Client: My target is a phage tail assembly protein from Campylobacter, possibly just one domain of it.

Target sequence: MKEKIIKLENGEELTMKVPTVRVLKNAKNRSDKDMEQTIYMIATLTNKQESEIEELDIKDFKALQDGIKDFLVEAGFLESDK

Starting nanobody, numbered sequentially: QVQLQESGGGSVQAGGSLKLSCAASGRTSSNYVMGWFRQAPGQDREFVATITRSGRTHYADSVKGRFTISRDNAKNTGYLQMNSLKPEDTAVYYCAAVFRSRSNAAVIDFYWGQGTQVTVSS

The predicted pose of the binder on its target:
Amino acid sequence: MKEKIIKLENGEELTMKVPTVRVLKNAKNRSDKDMEQTIYMIATLTNKQESEIEELDIKDFKALQDGIKDFLVEAGFLESDK
Amino acid sequence: QVQLQESGGGSVQAGGSLKLSCAASGRTSSNYVMGWFRQAPGQDREFVATITRSGRTHYADSVKGRFTISRDNAKNTGYLQMNSLKPEDTAVYYCAAVFRSRSNAAVIDFYWGQGTQVTVSS
């Protein structure tokens, strides 16, 4: 799956692209802090500014973070959750 | 941190077979995904295959049906059986261990071996 739609609490739908190895590498180069890497990845994969991601409430941020996790599972880089 | 050491590379004629091994040491008690990537001269490093601790596999389309990834969790060792080798499989093959961040499931860390050369002559 190359893209997915993630629906926010207010009904807005964001299109998230599948992460590439380059995006993962660039996130590591931006920061050694997991939160900052996640913000960079979400912004890059949804074509948003990092400041827009920083303004999301926690539930919406988690939905986008879970979107990245699901892509990594589908690509074979993580175990599935139960 | 984890250290990875590949072995089993070499030269073989087209149609031949090779089996690569990857021994992991250090921080191996955590759940990690083991994988193989390859890099030909002038190319980016290319995904080949992964295997999770539970045994779920994923392959690049270019190697499906010809390559088989496996692992022995007790020995912290992974394997790549490469059959029906073609000249285009010539590359340095890198083992990878992929760890999930303890605090964030969307963050993964790759650890790489030093690589082993595979050369397939026509």

Consultant: All structures and binding outcomes here come from computational prediction, not measurement.

Client: I need a binder at least as good as the parent sequence. Does R56I/A105N/F110L clear that bar?

Consultant: No, it is predicted to fall short. In the parent, Arg56 in CDR2 hydrogen-bonds to the target's backbone at Val73 and Leu78. In CDR3, Ala105 rests against the target's Lys69, and Phe110 against its Leu24 and Phe77. Isoleucine cannot make those bonds and leucine offers less surface, but the variant has no reliable pose to reveal the cause.

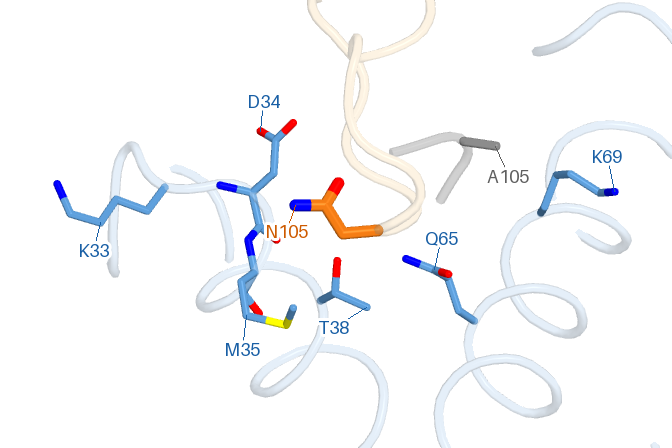
A105N overlaid on the parent's pose near Asp34, Gln65 and Lys69, with the old side chain gray, the new one orange and target residues blue. Dashes in these pictures mark polar contacts in a single prediction; the discussion ignores those that don't recur across predictions.

Client: Briefly: N104G/A105L/A106V and binding?

Consultant: A large predicted improvement, making this the parent sequence. Gly104 gives up asparagine's hydrogen bonds to the target's Thr38 and Gln65. Leu105 now lies against the target's Asp34 and Met35, while Val106 touches its Ile68 and Lys69 and makes a backbone hydrogen bond to Gln65. Glycine may let CDR3 settle larger nonpolar groups onto the helices, though the three mutations' contributions cannot be separated.

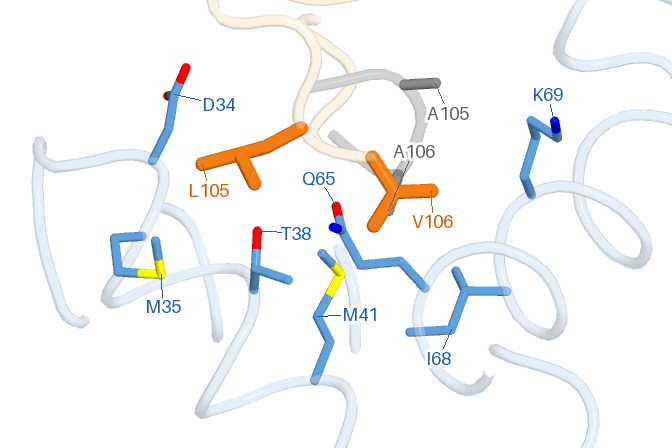
A105L and A106V beside the target's Asp34, Met35, Gln65, Ile68 and Lys69.

Client: Classify the effect of R100Q/G104L/L105F on binding as increased, decreased or unchanged.

Consultant: Sharply decreased, in the prediction. Gln100 keeps arginine's contact with the target's Leu78, Leu104 adds a backbone hydrogen bond to its Gln65, and Phe105 extends to its Thr38, Phe61 and Gln65. The binder's Ser54, however, loses a backbone bond to the target's Glu79. The extra contacts may come at the price of a strained loop.

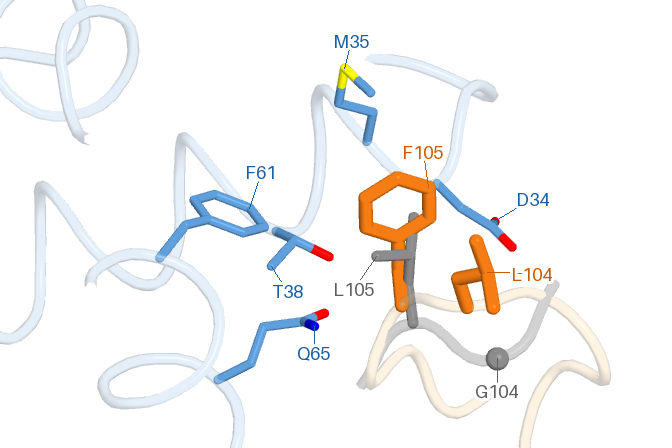
G104L and L105F near the target's Asp34, Met35, Thr38, Phe61 and Gln65.

Client: Tag the D109Y variant as better, worse or a tie.

Consultant: Predicted better, and it becomes the parent sequence. Asp109 in CDR3 forms a salt bridge with the target's Lys28. Tyrosine instead lies against that lysine and hydrogen-bonds to the target's Asp34. Engaging both residues, while removing a negative charge near Asp34, probably outweighs the lost ion pair.

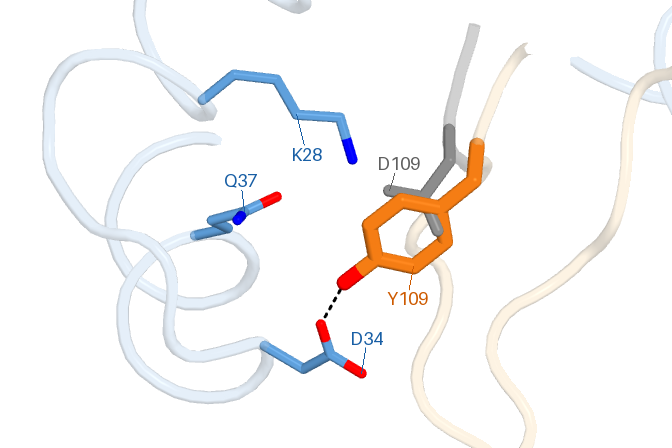
D109Y with the target's Lys28, Asp34 and Gln37.

Client: Verdict on L105G/I108L/Y109D?

Consultant: Predicted to be detrimental. Gly105 abandons leucine's contacts with the target's Asp34 and Met35, and Leu108 lacks isoleucine's backbone bond to its Lys28. Asp109 restores the salt bridge, but the binder's Ser101 and Ser103 lose their bonds to Asp34. Undoing the favorable tyrosine probably explains part of the decline.

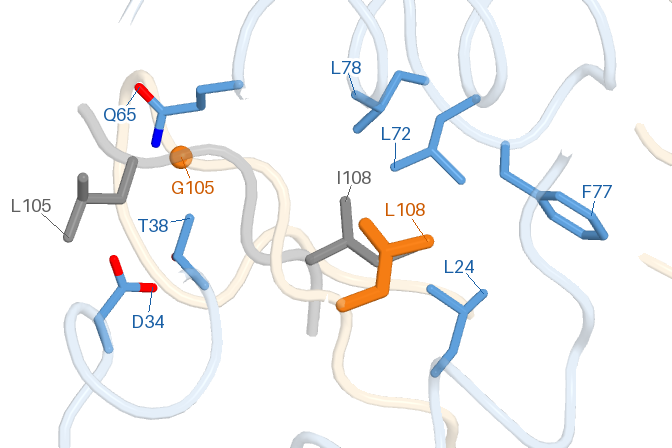
L105G and I108L among the target's Asp34, Gln65, Leu72, Phe77 and Leu78.

Client: Characterise the binding outcome of H58N.

Consultant: Impaired binding is predicted. Like histidine, asparagine at this CDR2 position hydrogen-bonds to the backbone of the target's Glu74 and touches its Ala75 and Gly76. The binder's Ser54 loses its backbone bond to the target's Glu79, but the local contacts don't explain the result.

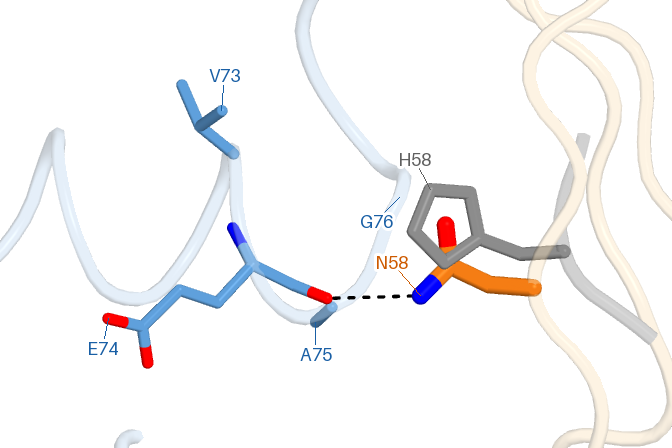
H58N beside the target's Glu74, Ala75 and Gly76.

Client: Does S54A/S103G/Y109F at least match the parent sequence?

Consultant: No, it is expected to fall far short. Each mutation removes a hydroxyl: Ser54 bonds to the target's Glu79, and Ser103 and Tyr109 to its Asp34. These acidic residues probably need their hydrogen-bond donors, although no dependable pose emerges to confirm that.

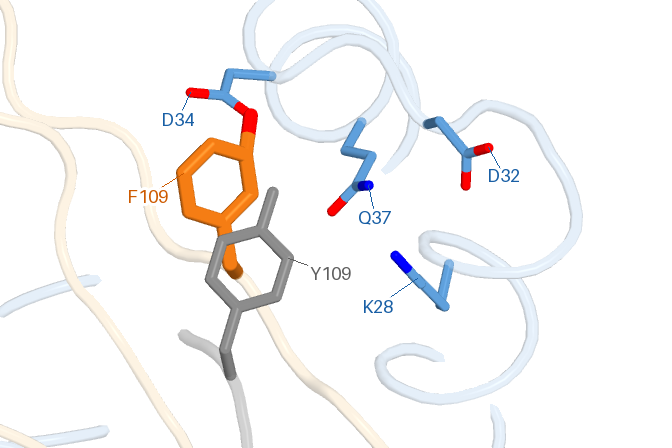
Y109F near the target's Lys28, Asp34 and Gln37.

Client: In brief, what does S103P/V106I/I108Q do to binding?

Consultant: It greatly impairs predicted binding, leaving the pose uncertain. Proline removes Ser103's bond to the target's Asp34 and constrains the backbone. Isoleucine adds bulk at Val106, and glutamine puts a polar group where Ile108 meets the target's Leu72 and Leu78. Any of these could contribute.

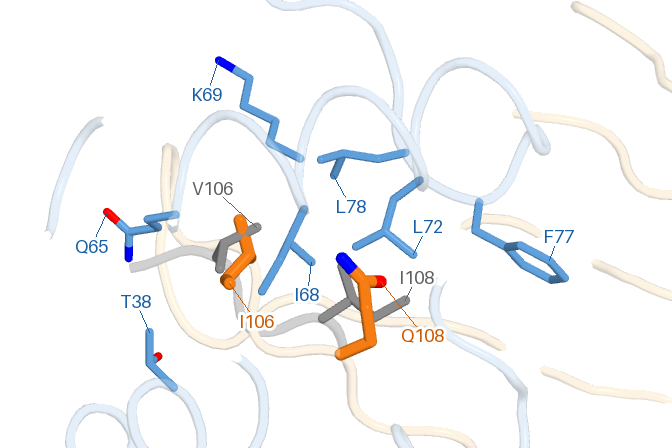
V106I and I108Q near the target's Gln65, Ile68, Leu72 and Leu78.

Client: Is binding increased, decreased or unchanged with R56G/L105W/V106W?

Consultant: Predicted to be much decreased, with no trustworthy pose. Arg56 only grazes the target's Val73 and Ser80 in the current parent, so it has little direct contact to lose. Two tryptophans may simply be too large for the space that Leu105 and Val106 fill against the target's helices.

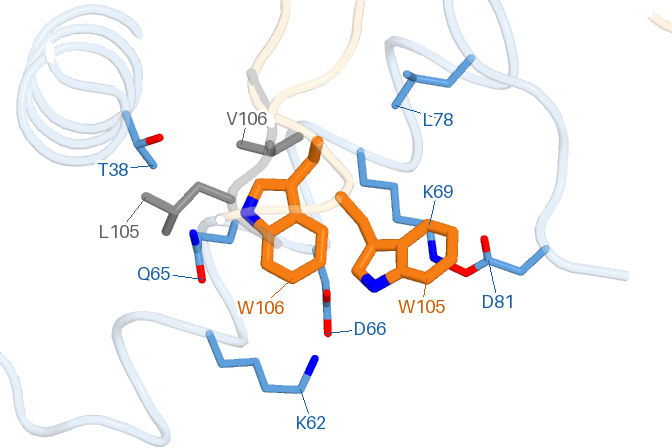
L105W and V106W near the target's Thr38, Gln65 and Lys69.

Client: Better, worse or a tie for T52K?

Consultant: Far worse, by prediction. Thr52 in CDR2 sits against the target's Glu79 and hydrogen-bonds to it. Lysine offers a complementary charge, yet the binder can no longer be placed with confidence. This spot seems to need a short donor rather than a long, flexible cation.

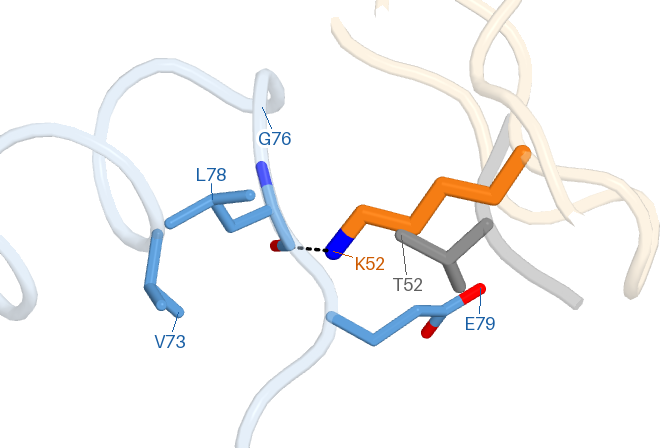
T52K beside the target's Leu78 and Glu79.

Client: Your verdict on S54A/V106L/F110L?

Consultant: Strongly detrimental in the model, which finds no convincing pose. Alanine removes Ser54's side-chain bond to the target's Glu79. Leucine changes the shape Val106 presents to the target's Ile68, and replaces Phe110's aromatic contact with its Phe77. Keeping side chains nonpolar may not suffice if their shapes differ.

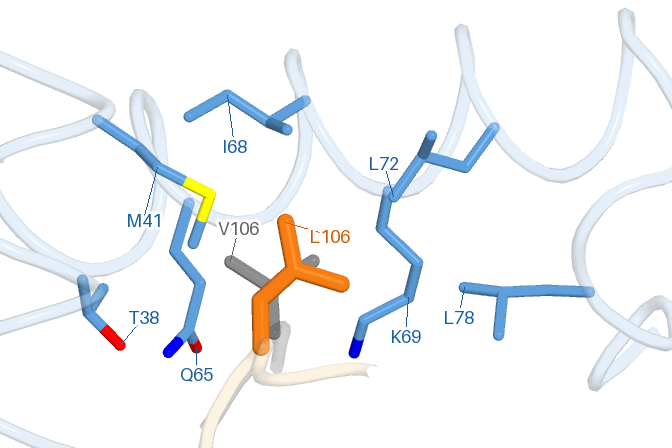
V106L among the target's Gln65, Ile68, Lys69 and Leu72.

Client: How would you characterise S101L?

Consultant: Severely impaired predicted binding, without a credible pose. Ser101 in CDR3 hydrogen-bonds to the target's Asp34. Leucine cannot, and would bring nonpolar bulk up to a charged group. As a lone mutation, it suggests that a small polar residue matters here.

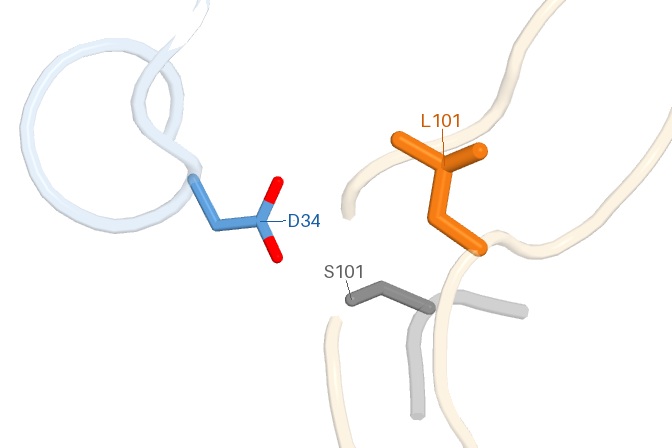
S101L next to the target's Asp34.

Client: Does R100Q/L105A/Y109A hold up against the parent sequence?

Consultant: No, it is predicted to fall well below it, and its pose is unresolved. All three side chains shrink: Arg100 against the target's Leu78, Leu105 against its Asp34 and Met35, and Tyr109 between its Lys28 and Asp34. The combined loss of contact surface is a plausible cause.

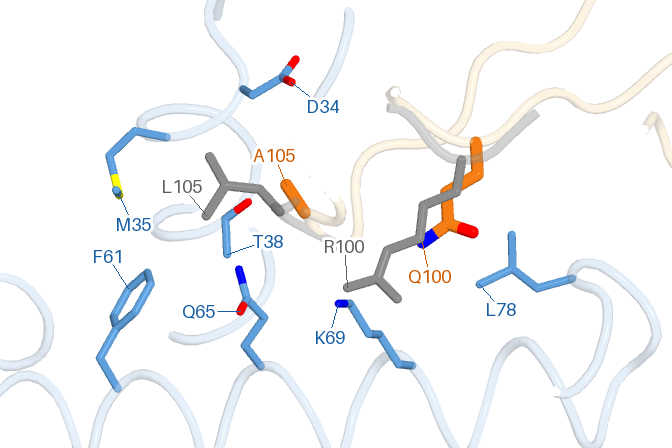
R100Q and L105A with the target's Asp34, Met35 and Leu78.

Client: Briefly, G104S and binding?

Consultant: A large predicted impairment. Glycine just brushes the target's Gln65, whereas serine contacts its Asp34, and the binder's Leu105 comes away from Asp34 and Met35. New contacts don't compensate, including a salt bridge from framework Asp44 to the target's Arg22. Even a small side chain here appears to disturb the loop.

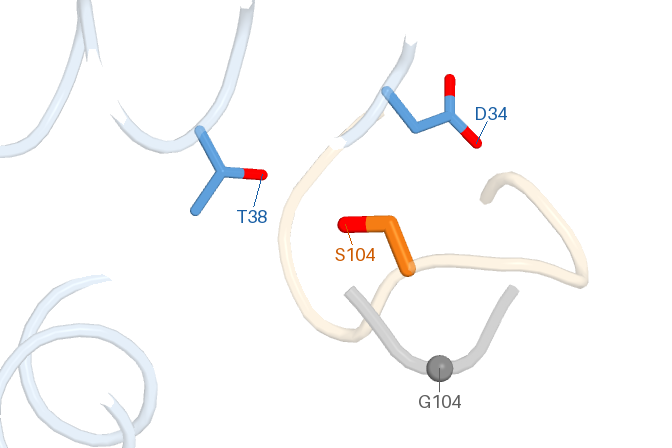
G104S near the target's Asp34 and Thr38.

Client: Which way does T50I/R56M/Y109Q move binding?

Consultant: Steeply down, as modelled, with no well-defined pose. Thr50 in CDR2 hydrogen-bonds to the backbone of the target's Gly76, which isoleucine's side chain cannot do. Methionine removes Arg56's charge, and glutamine lacks Tyr109's ring against the target's Lys28. Their separate effects are unknown.

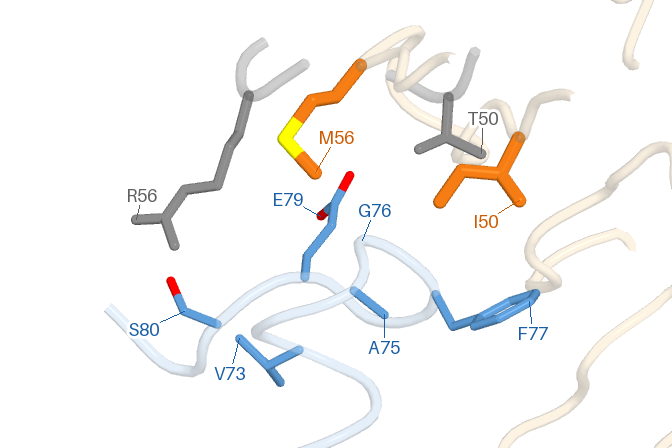
T50I and R56M near the target's Val73, Gly76, Phe77 and Ser80.

Client: How would you tag T50F/T52R/V106F?

Consultant: Predicted far worse, again with no reliable placement. Both threonines lose their hydroxyls, which bond to the target's Gly76 and Glu79, and a ring replaces Val106 against its Ile68. Crowding is plausible, and Arg52 may share lysine's difficulty there.

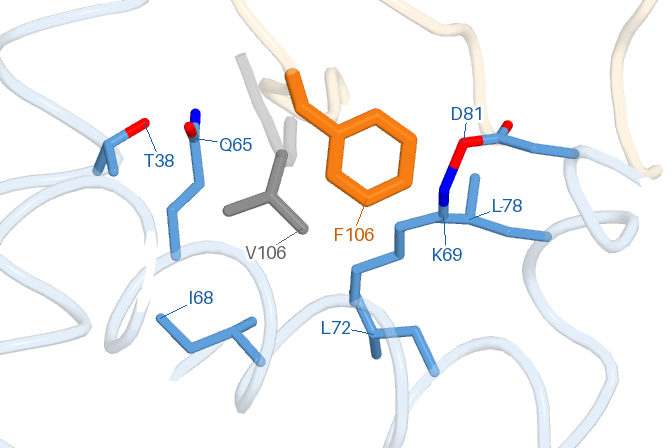
V106F near the target's Gln65, Ile68, Lys69 and Leu72.

Client: Which design is best overall?

Consultant: The one carrying N104G/A105L/A106V/D109Y. It is predicted to bind far better than the starting nanobody, though confidence in its interface is only moderate.

Final sequence: QVQLQESGGGSVQAGGSLKLSCAASGRTSSNYVMGWFRQAPGQDREFVATITRSGRTHYADSVKGRFTISRDNAKNTGYLQMNSLKPEDTAVYYCAAVFRSRSGLVVIYFYWGQGTQVTVSS

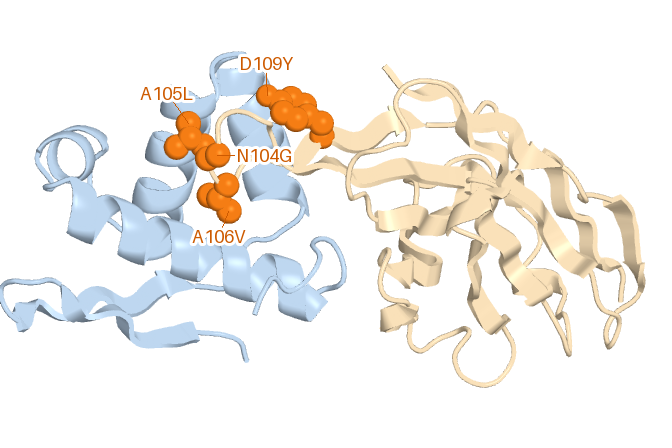
The final complex, with the target pale blue, the binder pale orange and side chains that differ from the start as orange spheres.

Client: What does this target want from a binder?

Consultant: The predictions favor nonpolar cover for its Phe77 and Leu78, supplied by the binder's Val33, Phe37, Phe47, Ile108 and Phe110. Around that, they favor short hydroxyl side chains: binder Thr50 for the target's Gly76 backbone, Thr52 and Ser54 for its Glu79, and Ser101 and Ser103 for its Asp34.

Against the target's helices, they prefer glycine at binder position 104, moderately sized aliphatic residues at 105 and 106, and tyrosine at 109 spanning the target's Lys28 and Asp34. Single mutations support Thr52, His58, Ser101, Gly104 and Tyr109, while the rest relies on modelled contacts or combined changes. The predictions argue against a side chain at 104, long cations at 52, stripping donors from the target's acidic residues and, less certainly, aromatic bulk at 105 and 106.